The target is a ferrous iron transporter FeoA-like domain-containing protein from Actinomycetota.

Target sequence: MTVATRRTLADLPSGSAAKIITLSQEAPPDVAQRLRHLGFRVGTTVAKLRTAPLGDPAVYRLLGYETALRRHEAAYIEVSEASRAS

Starting antibody Fv, with heavy and light chains each numbered sequentially: VH: QVQLVQSGAEVKETGESLNISCKVSGNSSTKLFISWVRQMPGNGLEWMGRIDVGKSKTNYRPSFQGHVTISADKSTSTAYLQWRSLKASDTAMYYCARIRVIDDGETIQGISFGIWGQGTMVTVSS VL: EIVMTQSPLTLPVTPGAPASISCRSSQSLVNKYDFNLLDWYLQKPGQSPQLLIYLASLRASGVPDRFSGSGSGTDFTLKISRVEAEDVGVYYCMQSLKGNDFGQGTRLEIK

The two are predicted to dock like this:
Amino acid sequence: MTVATRRTLADLPSGSAAKIITLSQEAPPDVAQRLRHLGFRVGTTVAKLRTAPLGDPAVYRLLGYETALRRHEAAYIEVSEASRAS
Amino acid sequence: QVQLVQSGAEVKETGESLNISCKVSGNSSTKLFISWVRQMPGNGLEWMGRIDVGKSKTNYRPSFQGHVTISADKSTSTAYLQWRSLKASDTAMYYCARIRVIDDGETIQGISFGIWGQGTMVTVSS
Amino acid sequence: EIVMTQSPLTLPVTPGAPASISCRSSQSLVNKYDFNLLDWYLQKPGQSPQLLIYLASLRASGVPDRFSGSGSGTDFTLKISRVEAEDVGVYYCMQSLKGNDFGQGTRLEIK
């Protein structure tokens, strides 16, 4: 049985950061393109700052600004091991 | 849940043609890349080439260029490895693997073989 | 073509003991994003290969944490903290910077 990676931005703990490895091949092309336009690109470091009171969406910091993603959007973004956000 | 199912074992003679297949079943993405890997008896793994199924674009290891043809049928999510004229040295186990890519939106920046088929044993006698 | 050299070629290990496998590449495997494009695969007897480690150090899903990868540039190491009987097989490193090249394999055996 072959196993695929499951480490995604959606699973990043609040207060942590990770480096983007790739966008999932399962992402619809228009979703992937929009995520890239927002700055969610290979090699970018992203910090997860907080989640909304109901647990979704979450707020992320990247490239000097903040933006929100829904969990299903963040699940398309594979990331490195988490580290503490600075 | 995604599986790669390869065609059955083949026993052939030198000079015969052969086409073996690798079908992707289960949930498949719109971006499908398949590599072929050879393992000669008692030996290690050797990458042969790959195909971007959606674009029908192939890349070969130079030593296999002209010896084999890699192709695919997008509608059935099936990749093929073909020989026009088999040699005894083609006796080997042949694996297909679905490629996980690092794609920065412009070029592929890394490849891993995340899901493998069960292998197709090809035996070529003189 | 990038030459991938593994050592040792055969590694007998007492159950429960640590194991270490070296892989050296003929050129750096770092891409423009500072990723080391080095994977480790295990082929258990009679089975297809399976991905263990990618990007030199990231475990594939479902791989026990007793497996770890390290290294950069041209020198890479796979470590198994405590070898179990199910770990028997041939371990291959593979580069993906320019095409794909596998190491010659390391056969791990229980003694």
């Amino acid at each position: 049985m072959t196993v695929a990676t499951r480490r995604t931005l959606a699973d990043l703990p609040s207060g942590s950061a990770a480096k983007i490895i790739t966008l999932s091949q399962e992402a619809p092309p228009d979703v992937a393109q929009r995520l890239r336009h927002l700055g969610f690109r290979v090699g970018t470091t992203v910090a997860k700052l907080r989640t909304a009171p109901l647990g979704d969406p979450a707020v992320y910091r990247l490239l000097g600004y903040e933006t929100a993603l829904r969990r299903h959007e963040a699940a398309y973004i594979e990331v490195s091991e988490a580290s503490r956000a600075s | 849940q995604v599986q790669l199912v390869q065609s059955g074992a083949e026993v052939k003679e030198t000079g015969e043609s052969l086409n073996i297949s690798c079908k992707v079943s289960g949930n498949s993405s719109t971006k499908l890349f398949i590599s072929w890997v050879r393992q000669m008896p008692g030996n290690g793994l050797e990458w042969m080439g790959r195909i971007d199924v959606g674009k029908s674009k192939t890349n070969y290891r130079p030593s296999f260029q002209g010896h084999v043809t890699i192709s695919a049928d997008k509608s059935t999510s099936t990749a093929y490895l073909q020989w026009r004229s088999l040699k005894a040295s083609d006796t080997a186990m042949y694996y297909c693997a679905r490629i996980r890519v690092i794609d920065d939106g412009e070029t592929i920046q890394g490849i891993s073989f995340g899901i493998w088929g069960q292998g197709t044993m090809v035996t070529v006698s003189s | 073509e990038i030459v991938m050299t593994q050592s040792p070629l055969t590694l007998p290990v007492t159950p429960g003991a640590p194991a270490s496998i070296s892989c050296r590449s003929s050129q750096s495997l770092v891409n423009k994003y500072d990723f080391n494009l080095l994977d480790w695969y295990l082929q258990k007897p009679g089975q297809s290969p399976q991905l263990l480690i990618y990007l030199a150090s990231l475990r594939a899903s479902g791989v026990p944490d007793r497996f770890s990868g390290s290294g950069s540039g041209t020198d890479f190491t796979l470590k198994i903290s405590r070898v179990e009987a199910e770990d028997v097989g041939v371990y291959y490193c593979m580069q993906s910077l320019k095409g794909n090249d596998f190491g010659q394999g390391t056969r791990l055996e229980i003694k």

Every structure and outcome here is a computed prediction, and none comes from a laboratory measurement.

## Variant 1: light 33

What happens when light Y33M replaces an aromatic ring in CDR-L1 with a flexible side chain?

Result: The variant is predicted to bind far worse. Light Y33 lies against target V42 and hydrogen bonds to K19 through backbone. With methionine, no reliable pose emerges, which suggests that the broad, rigid ring helps seat this loop.

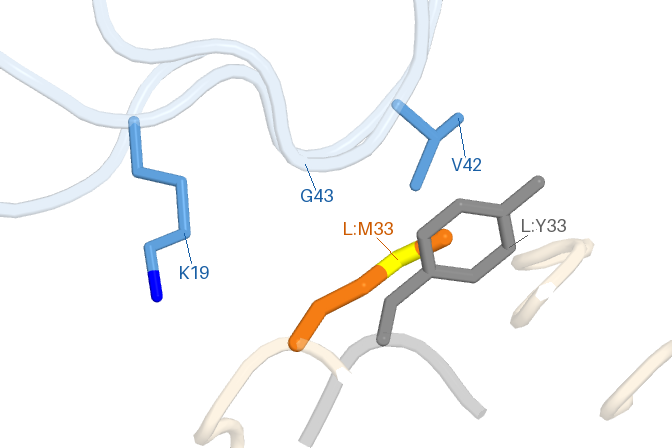
Light Y33M near target K19, V42 and G43, with the old side chain gray, the new one orange and the target blue. In every panel, a dashed line is a polar contact in that particular model; some don't hold up in repeat predictions, and the text doesn't count them.

## Variant 2: both chains

How do heavy R100T, V101Q and I102L in CDR-H3 fare alongside light F35Y?

Result: Predicted binding is sharply reduced, and the complex cannot be placed with confidence. In the current lead, heavy R100 forms a salt bridge with target E78, heavy V101 makes backbone hydrogen bonds to target T22 and Q25, and heavy I102 and light F35 both cover target I21 and V42. Threonine cannot supply that salt bridge, but any of the mutations could be responsible.

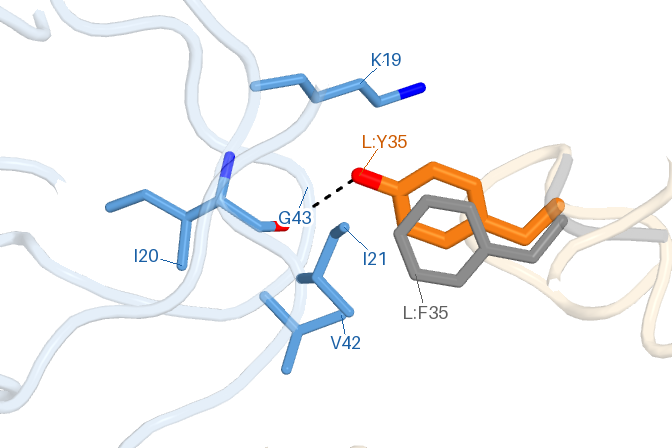
Light F35Y beside target K19, I20, I21, V42 and G43.

## Variant 3: light 35

What does the larger ring of light F35W do in CDR-L1?

Result: It is computed to be highly unfavorable. Light F35 rests on target K19, I21 and V42, a largely nonpolar surface that suits phenylalanine. Tryptophan yields no dependable pose, perhaps because there is little room to spare.

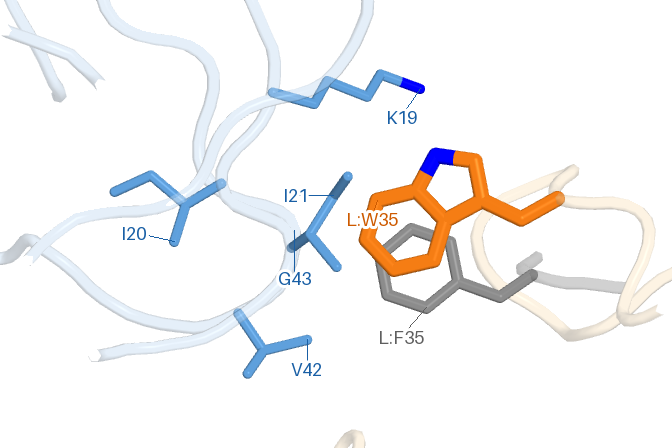
Light F35W with target K19, I20, I21, V42 and G43.

## Variant 4: heavy 106

Does trading an acid for an aromatic ring in CDR-H3, with heavy E106Y, make a difference?

Result: Predicted binding is essentially unchanged. Neither side chain holds a lasting contact with the target, so the new ring apparently has nothing to work with.

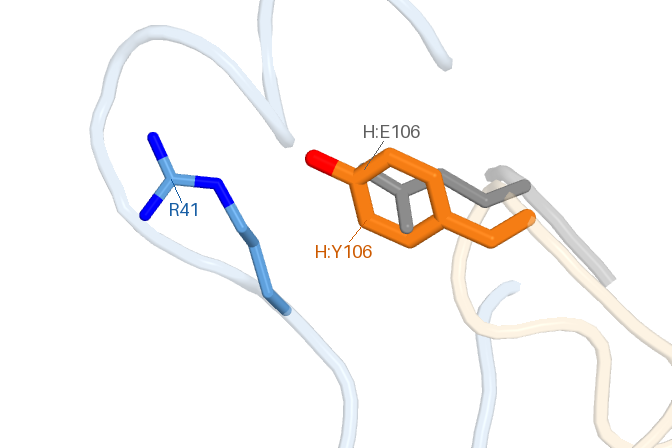
Heavy E106Y and target R41.

## Variant 5: heavy 29

What follows when heavy S29G removes a side chain from CDR-H1?

Result: The variant is predicted to bind about as well as the current lead. Heavy S29 touches target Q25 and E26, while glycine keeps no consistent contact. The serine's packing therefore seems to contribute little.

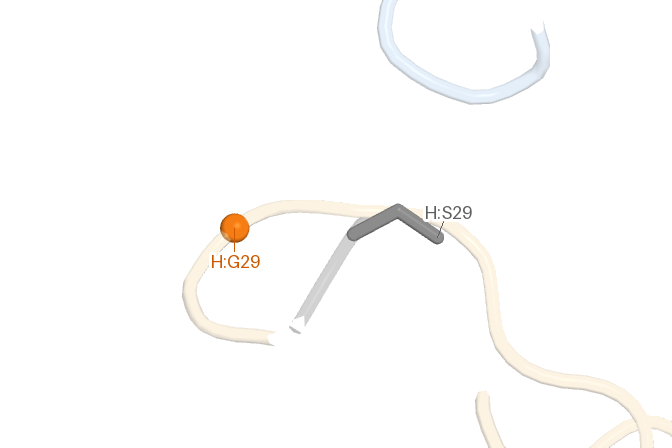
Heavy S29G, with the old binder overlaid on the new pose and no target residue near enough to draw.

## Variant 6: both chains

What if heavy I99F, D103P and G114N, all in CDR-H3, accompany light F35W?

Result: The combination is computed to be very unfavorable, with no trustworthy pose. In the current lead, heavy I99 only grazes target Q25, heavy D103 makes a backbone hydrogen bond to target T22, and heavy G114 has no regular contact. Proline could distort the loop, but light F35W already loses the pose alone, so we learn little about the heavy mutations.

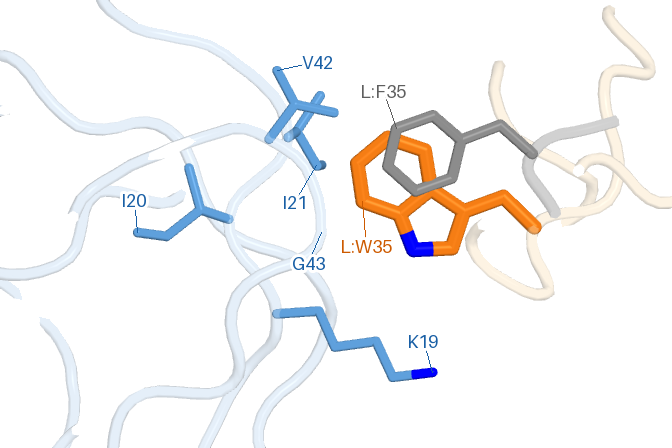
Light F35W in this combination, near target K19, I20, I21, V42 and G43.

## Variant 7: both chains

How does the design respond to heavy I99N, V101S and D104W in CDR-H3, plus light S61H in CDR-L2?

Result: It is predicted to bind worse. The pose shifts, and heavy W104 reaches target L23, R36, F40 and R41, where the aspartate touched V42. Heavy S101 rests on target T22 without the valine's backbone hydrogen bonds, while heavy N99 and light H61 hold no stable contact. The salt bridge from heavy R98 to target E26 also goes. The tryptophan's new surface may come at the expense of the original fit, though no single mutation can be blamed.

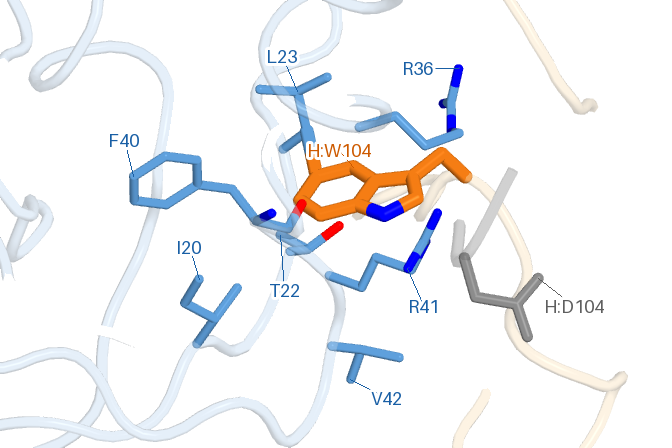
Heavy D104W among target I20, T22, L23, R36, F40, R41 and V42.

## Variant 8: light 55

Does moving a side-chain branch in CDR-L2, with light L55I, matter?

Result: Predicted binding stays about level. Leucine and isoleucine are equally sized and nonpolar, and both sit against target I21. Heavy T30 gains a backbone hydrogen bond with target Q25 while heavy I102 leaves target T22, with no evident net effect.

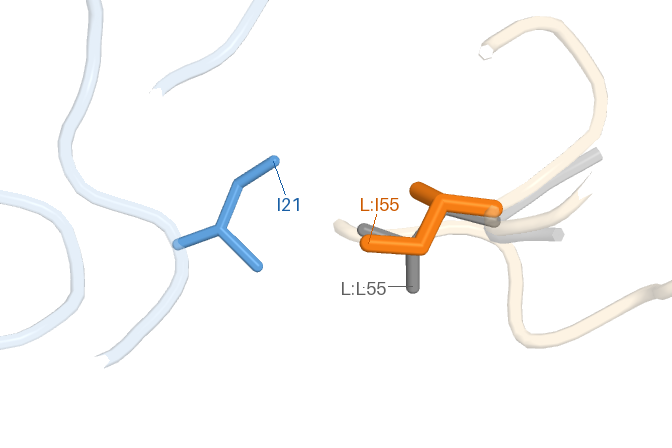
Light L55I beside target I21.

## Variant 9: heavy 106

What about heavy E106Q, which removes the charge but keeps the shape?

Result: The mutation is computed to be roughly neutral. Glutamine, like glutamate and tyrosine, finds no lasting partner on the target. Heavy R100 comes near the like-charged target R6, at no apparent cost.

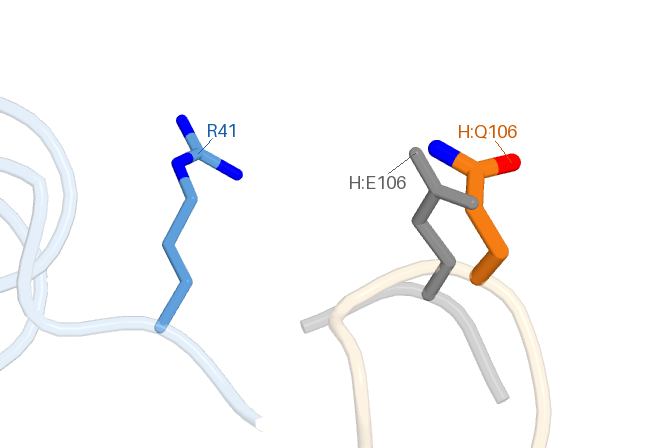
Heavy E106Q and target R41.

## Variant 10: heavy 103

What does one extra methylene do in the CDR-H3 mutation heavy D103E?

Result: Predicted binding is reduced. The aspartate's backbone hydrogen bond to target T22 disappears, and glutamate only brushes T22 and V42. Neighboring heavy D104 also loses its packing on target V42. Since the charge is the same, the added length probably disturbs how the loop sits.

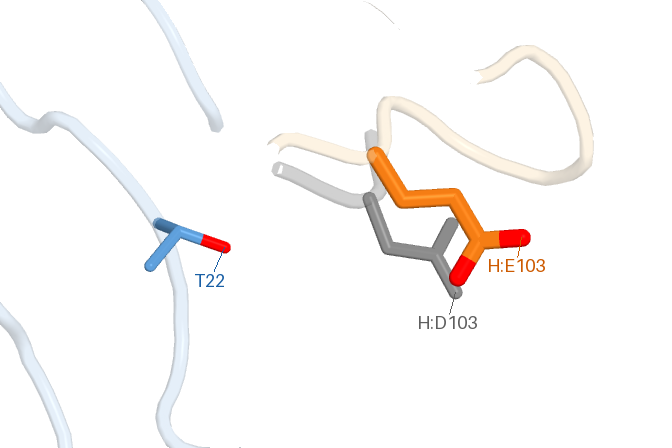
Heavy D103E next to target T22.

## Variant 11: heavy 102

How does an unbranched side chain fare in CDR-H3, with heavy I102M?

Result: The variant is predicted to bind better and becomes the current lead. Methionine keeps the isoleucine's contacts with target I21 and V42 but gives up T22. Meanwhile, heavy T30 gains hydrogen bonding to the backbone of target Q25. A flexible nonpolar side chain may cover this patch while letting the heavy loops settle more comfortably.

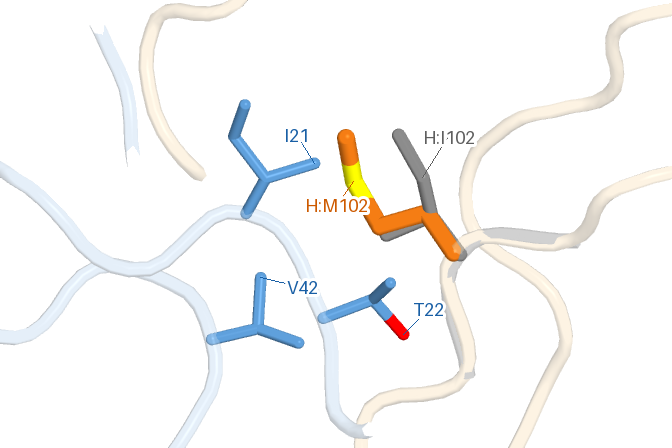
Heavy I102M with target I21, T22 and V42.

## Variant 12: both chains

What comes of combining heavy F33L in CDR-H1, heavy I99A and G110V in CDR-H3, and light V30L in CDR-L1?

Result: Predicted binding is improved, and all four mutations are carried forward. Their own contacts hardly change: heavy 33 still skims target Q25, heavy 99 keeps the backbone hydrogen bond to Q25 that it has in the current lead, and the other two have no persistent contact.

Elsewhere, heavy I111 now packs against target T22. Heavy V101 loses its packing on target Q25, heavy M102 leaves target I21, and heavy D103 loses its bond to target T22. The benefit may come from reshaped loops, but it cannot be assigned to one mutation.

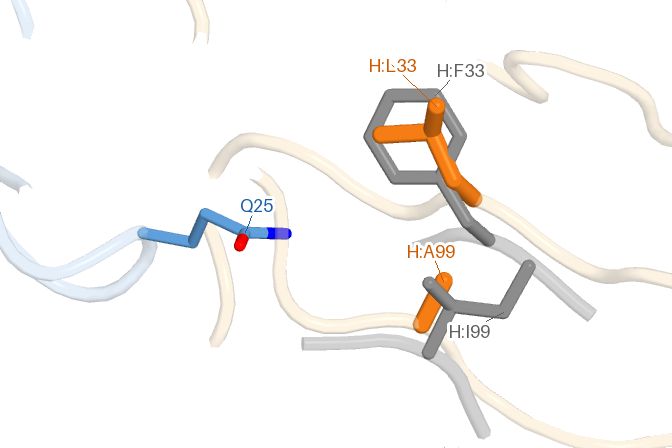
Heavy I99A and F33L near target Q25.

## Variant 13: heavy 101

What happens when heavy V101Y puts an aromatic ring into CDR-H3?

Result: The mutation is computed to be favorable, making this variant the current lead. Tyrosine preserves the backbone hydrogen bonds to target T22 and Q25 and restores packing on Q25, plausibly because a flat ring lies well against glutamine.

Farther away, light R59 meets target A4, and light V63 and D65 form backbone hydrogen bonds with target A4 and T2, respectively. Heavy T30 gives up some contact with target Q25 and P29.

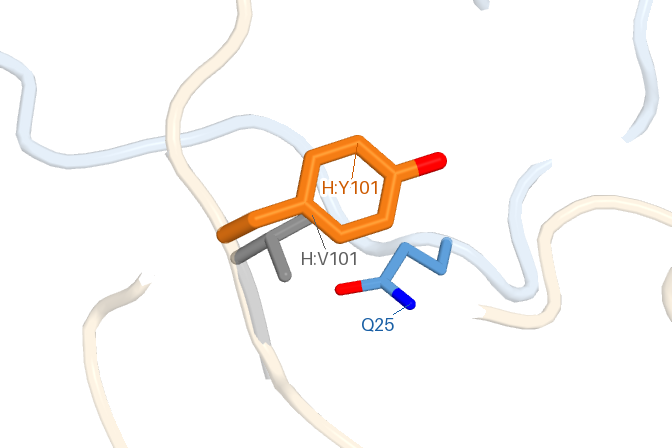
Heavy V101Y beside target Q25.

## Variant 14: light 55

And what does the same ring do in CDR-L2, with light L55Y?

Result: Predicted binding drops steeply. Light L55 packs against target I21, but tyrosine leaves the complex without a credible pose. Since isoleucine is tolerated, this spot seems to suit a compact aliphatic side chain.

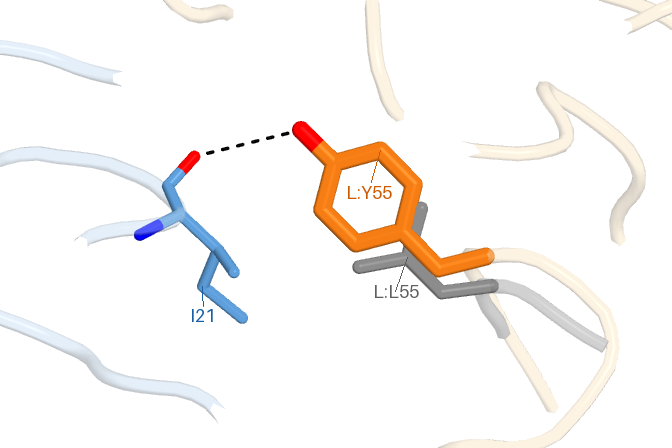
Light L55Y near target I21.

## Variant 15: both chains

How do heavy S29G, R100E and Y101G behave together with light Y33W?

Result: This variant is predicted to bind much worse. Heavy E100 loses the arginine's salt bridge to target E78 and would be expected to repel that acid. Heavy G101 keeps the backbone bond to target T22 but lets go of Q25, and heavy G29 lacks the serine's hydrogen bond to Q25. The heavy R98 salt bridge to target E26 disappears too.

Light W33 retains the tyrosine's contacts with target K19, V42 and G43. The heavy mutations are thus the likelier cause, although their effects cannot be separated.

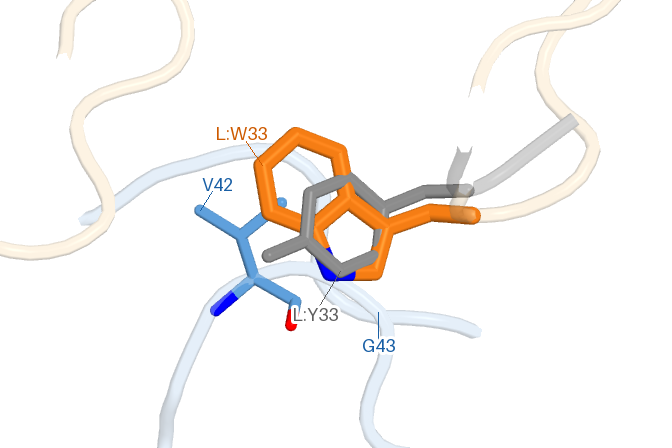
Light Y33W with target V42 and G43.

## Variant 16: heavy 104

What is the effect of heavy D104Y, an aromatic ring in place of a CDR-H3 acid?

Result: It is computed to be strongly unfavorable. Tyrosine packs on target V42, which the aspartate only grazes in the current lead. However, heavy K31 and Y101 lose their backbone hydrogen bonds to target Q25. As with tryptophan here, the bulk may gain local contact while pulling the binder out of register.

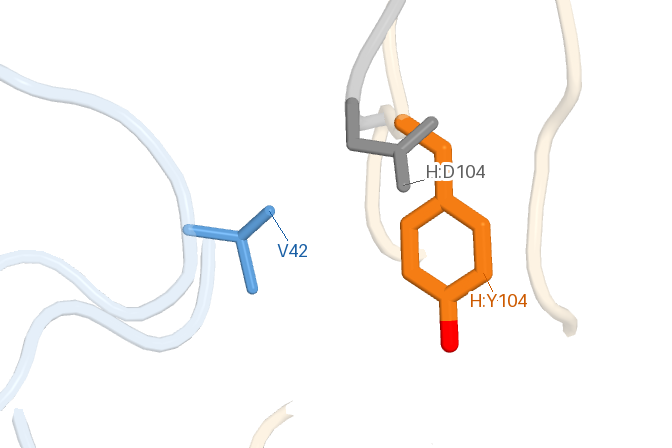
Heavy D104Y next to target V42.

## Variant 17: light 59

Does reversing a charge in CDR-L2, with light R59E, change anything?

Result: Predicted binding is much the same. Glutamate drops the arginine's contact with target A4, and light G62, V63 and D65 lose their backbone bonds to target A4 and T2. This hold on the target's N-terminal tail appears dispensable.

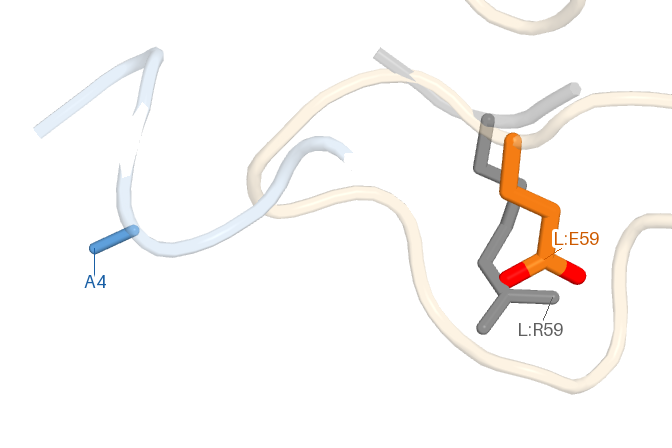
Light R59E and target A4.

## Variant 18: heavy 102

What if heavy M102F swaps the flexible side chain for a rigid ring?

Result: The variant is predicted to bind far worse. Phenylalanine still touches target V42, while light R59, G62 and V63 lose target A4. Similar losses cost little with light R59E, so the contacts do not explain the drop. The ring may simply fit less well than methionine.

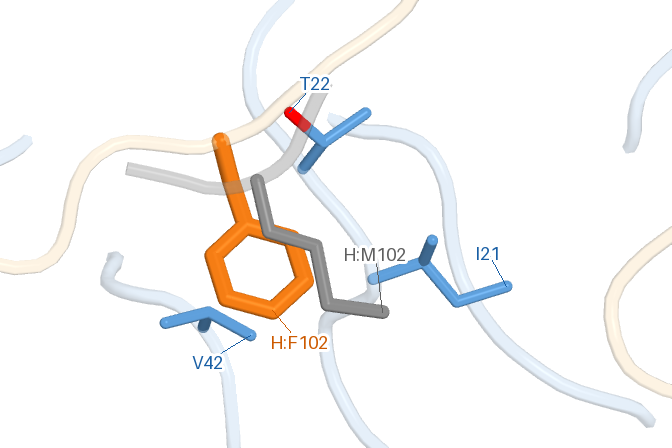
Heavy M102F with target I21, T22 and V42.

## What this target wants from a binder

The best design overall is variant 13, which is predicted to bind far better than the start and has a confidently modelled interface. It carries heavy F33L, I99A, V101Y, I102M and G110V, plus light V30L.

Final sequence: VH: QVQLVQSGAEVKETGESLNISCKVSGNSSTKLLISWVRQMPGNGLEWMGRIDVGKSKTNYRPSFQGHVTISADKSTSTAYLQWRSLKASDTAMYYCARARYMDDGETIQVISFGIWGQGTMVTVSS VL: EIVMTQSPLTLPVTPGAPASISCRSSQSLLNKYDFNLLDWYLQKPGQSPQLLIYLASLRASGVPDRFSGSGSGTDFTLKISRVEAEDVGVYYCMQSLKGNDFGQGTRLEIK

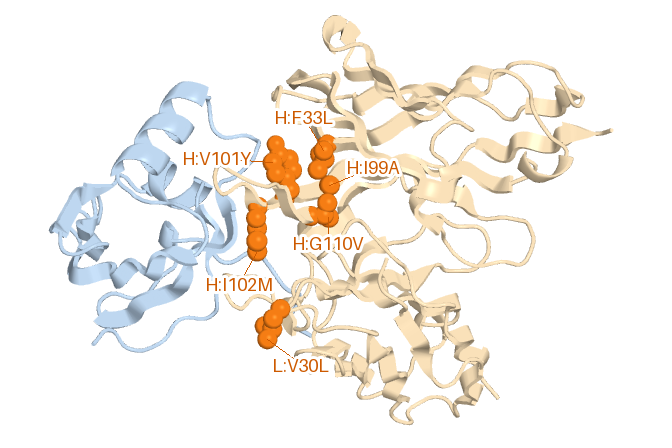
The final complex, with the target pale blue, the binder pale orange and side chains that differ from the start as orange spheres.

The predictions favor keeping the backbone hydrogen bonds from heavy K31, A99 and Y101 to target Q25, and from heavy Y101 to target T22. Tyrosine at heavy 101 adds packing on target Q25. Arginines at heavy 98 and 100 complement target E26 and E78, though neither is tested alone, and light Y54 also hydrogen bonds to target E78.

Around target K19, I21 and V42, the predictions favor closely sized, largely nonpolar side chains: tyrosine at light 33, phenylalanine at light 35, leucine or isoleucine at light 55, and flexible methionine at heavy 102. Heavy 29, heavy 106 and light 59 tolerate the changes tried.

They disfavor methionine at light 33, a longer acid at heavy 103, and extra aromatic bulk at light 35, light 55, heavy 102 or heavy 104. A new local contact is expected to help only if the rest of the binder stays seated on the target.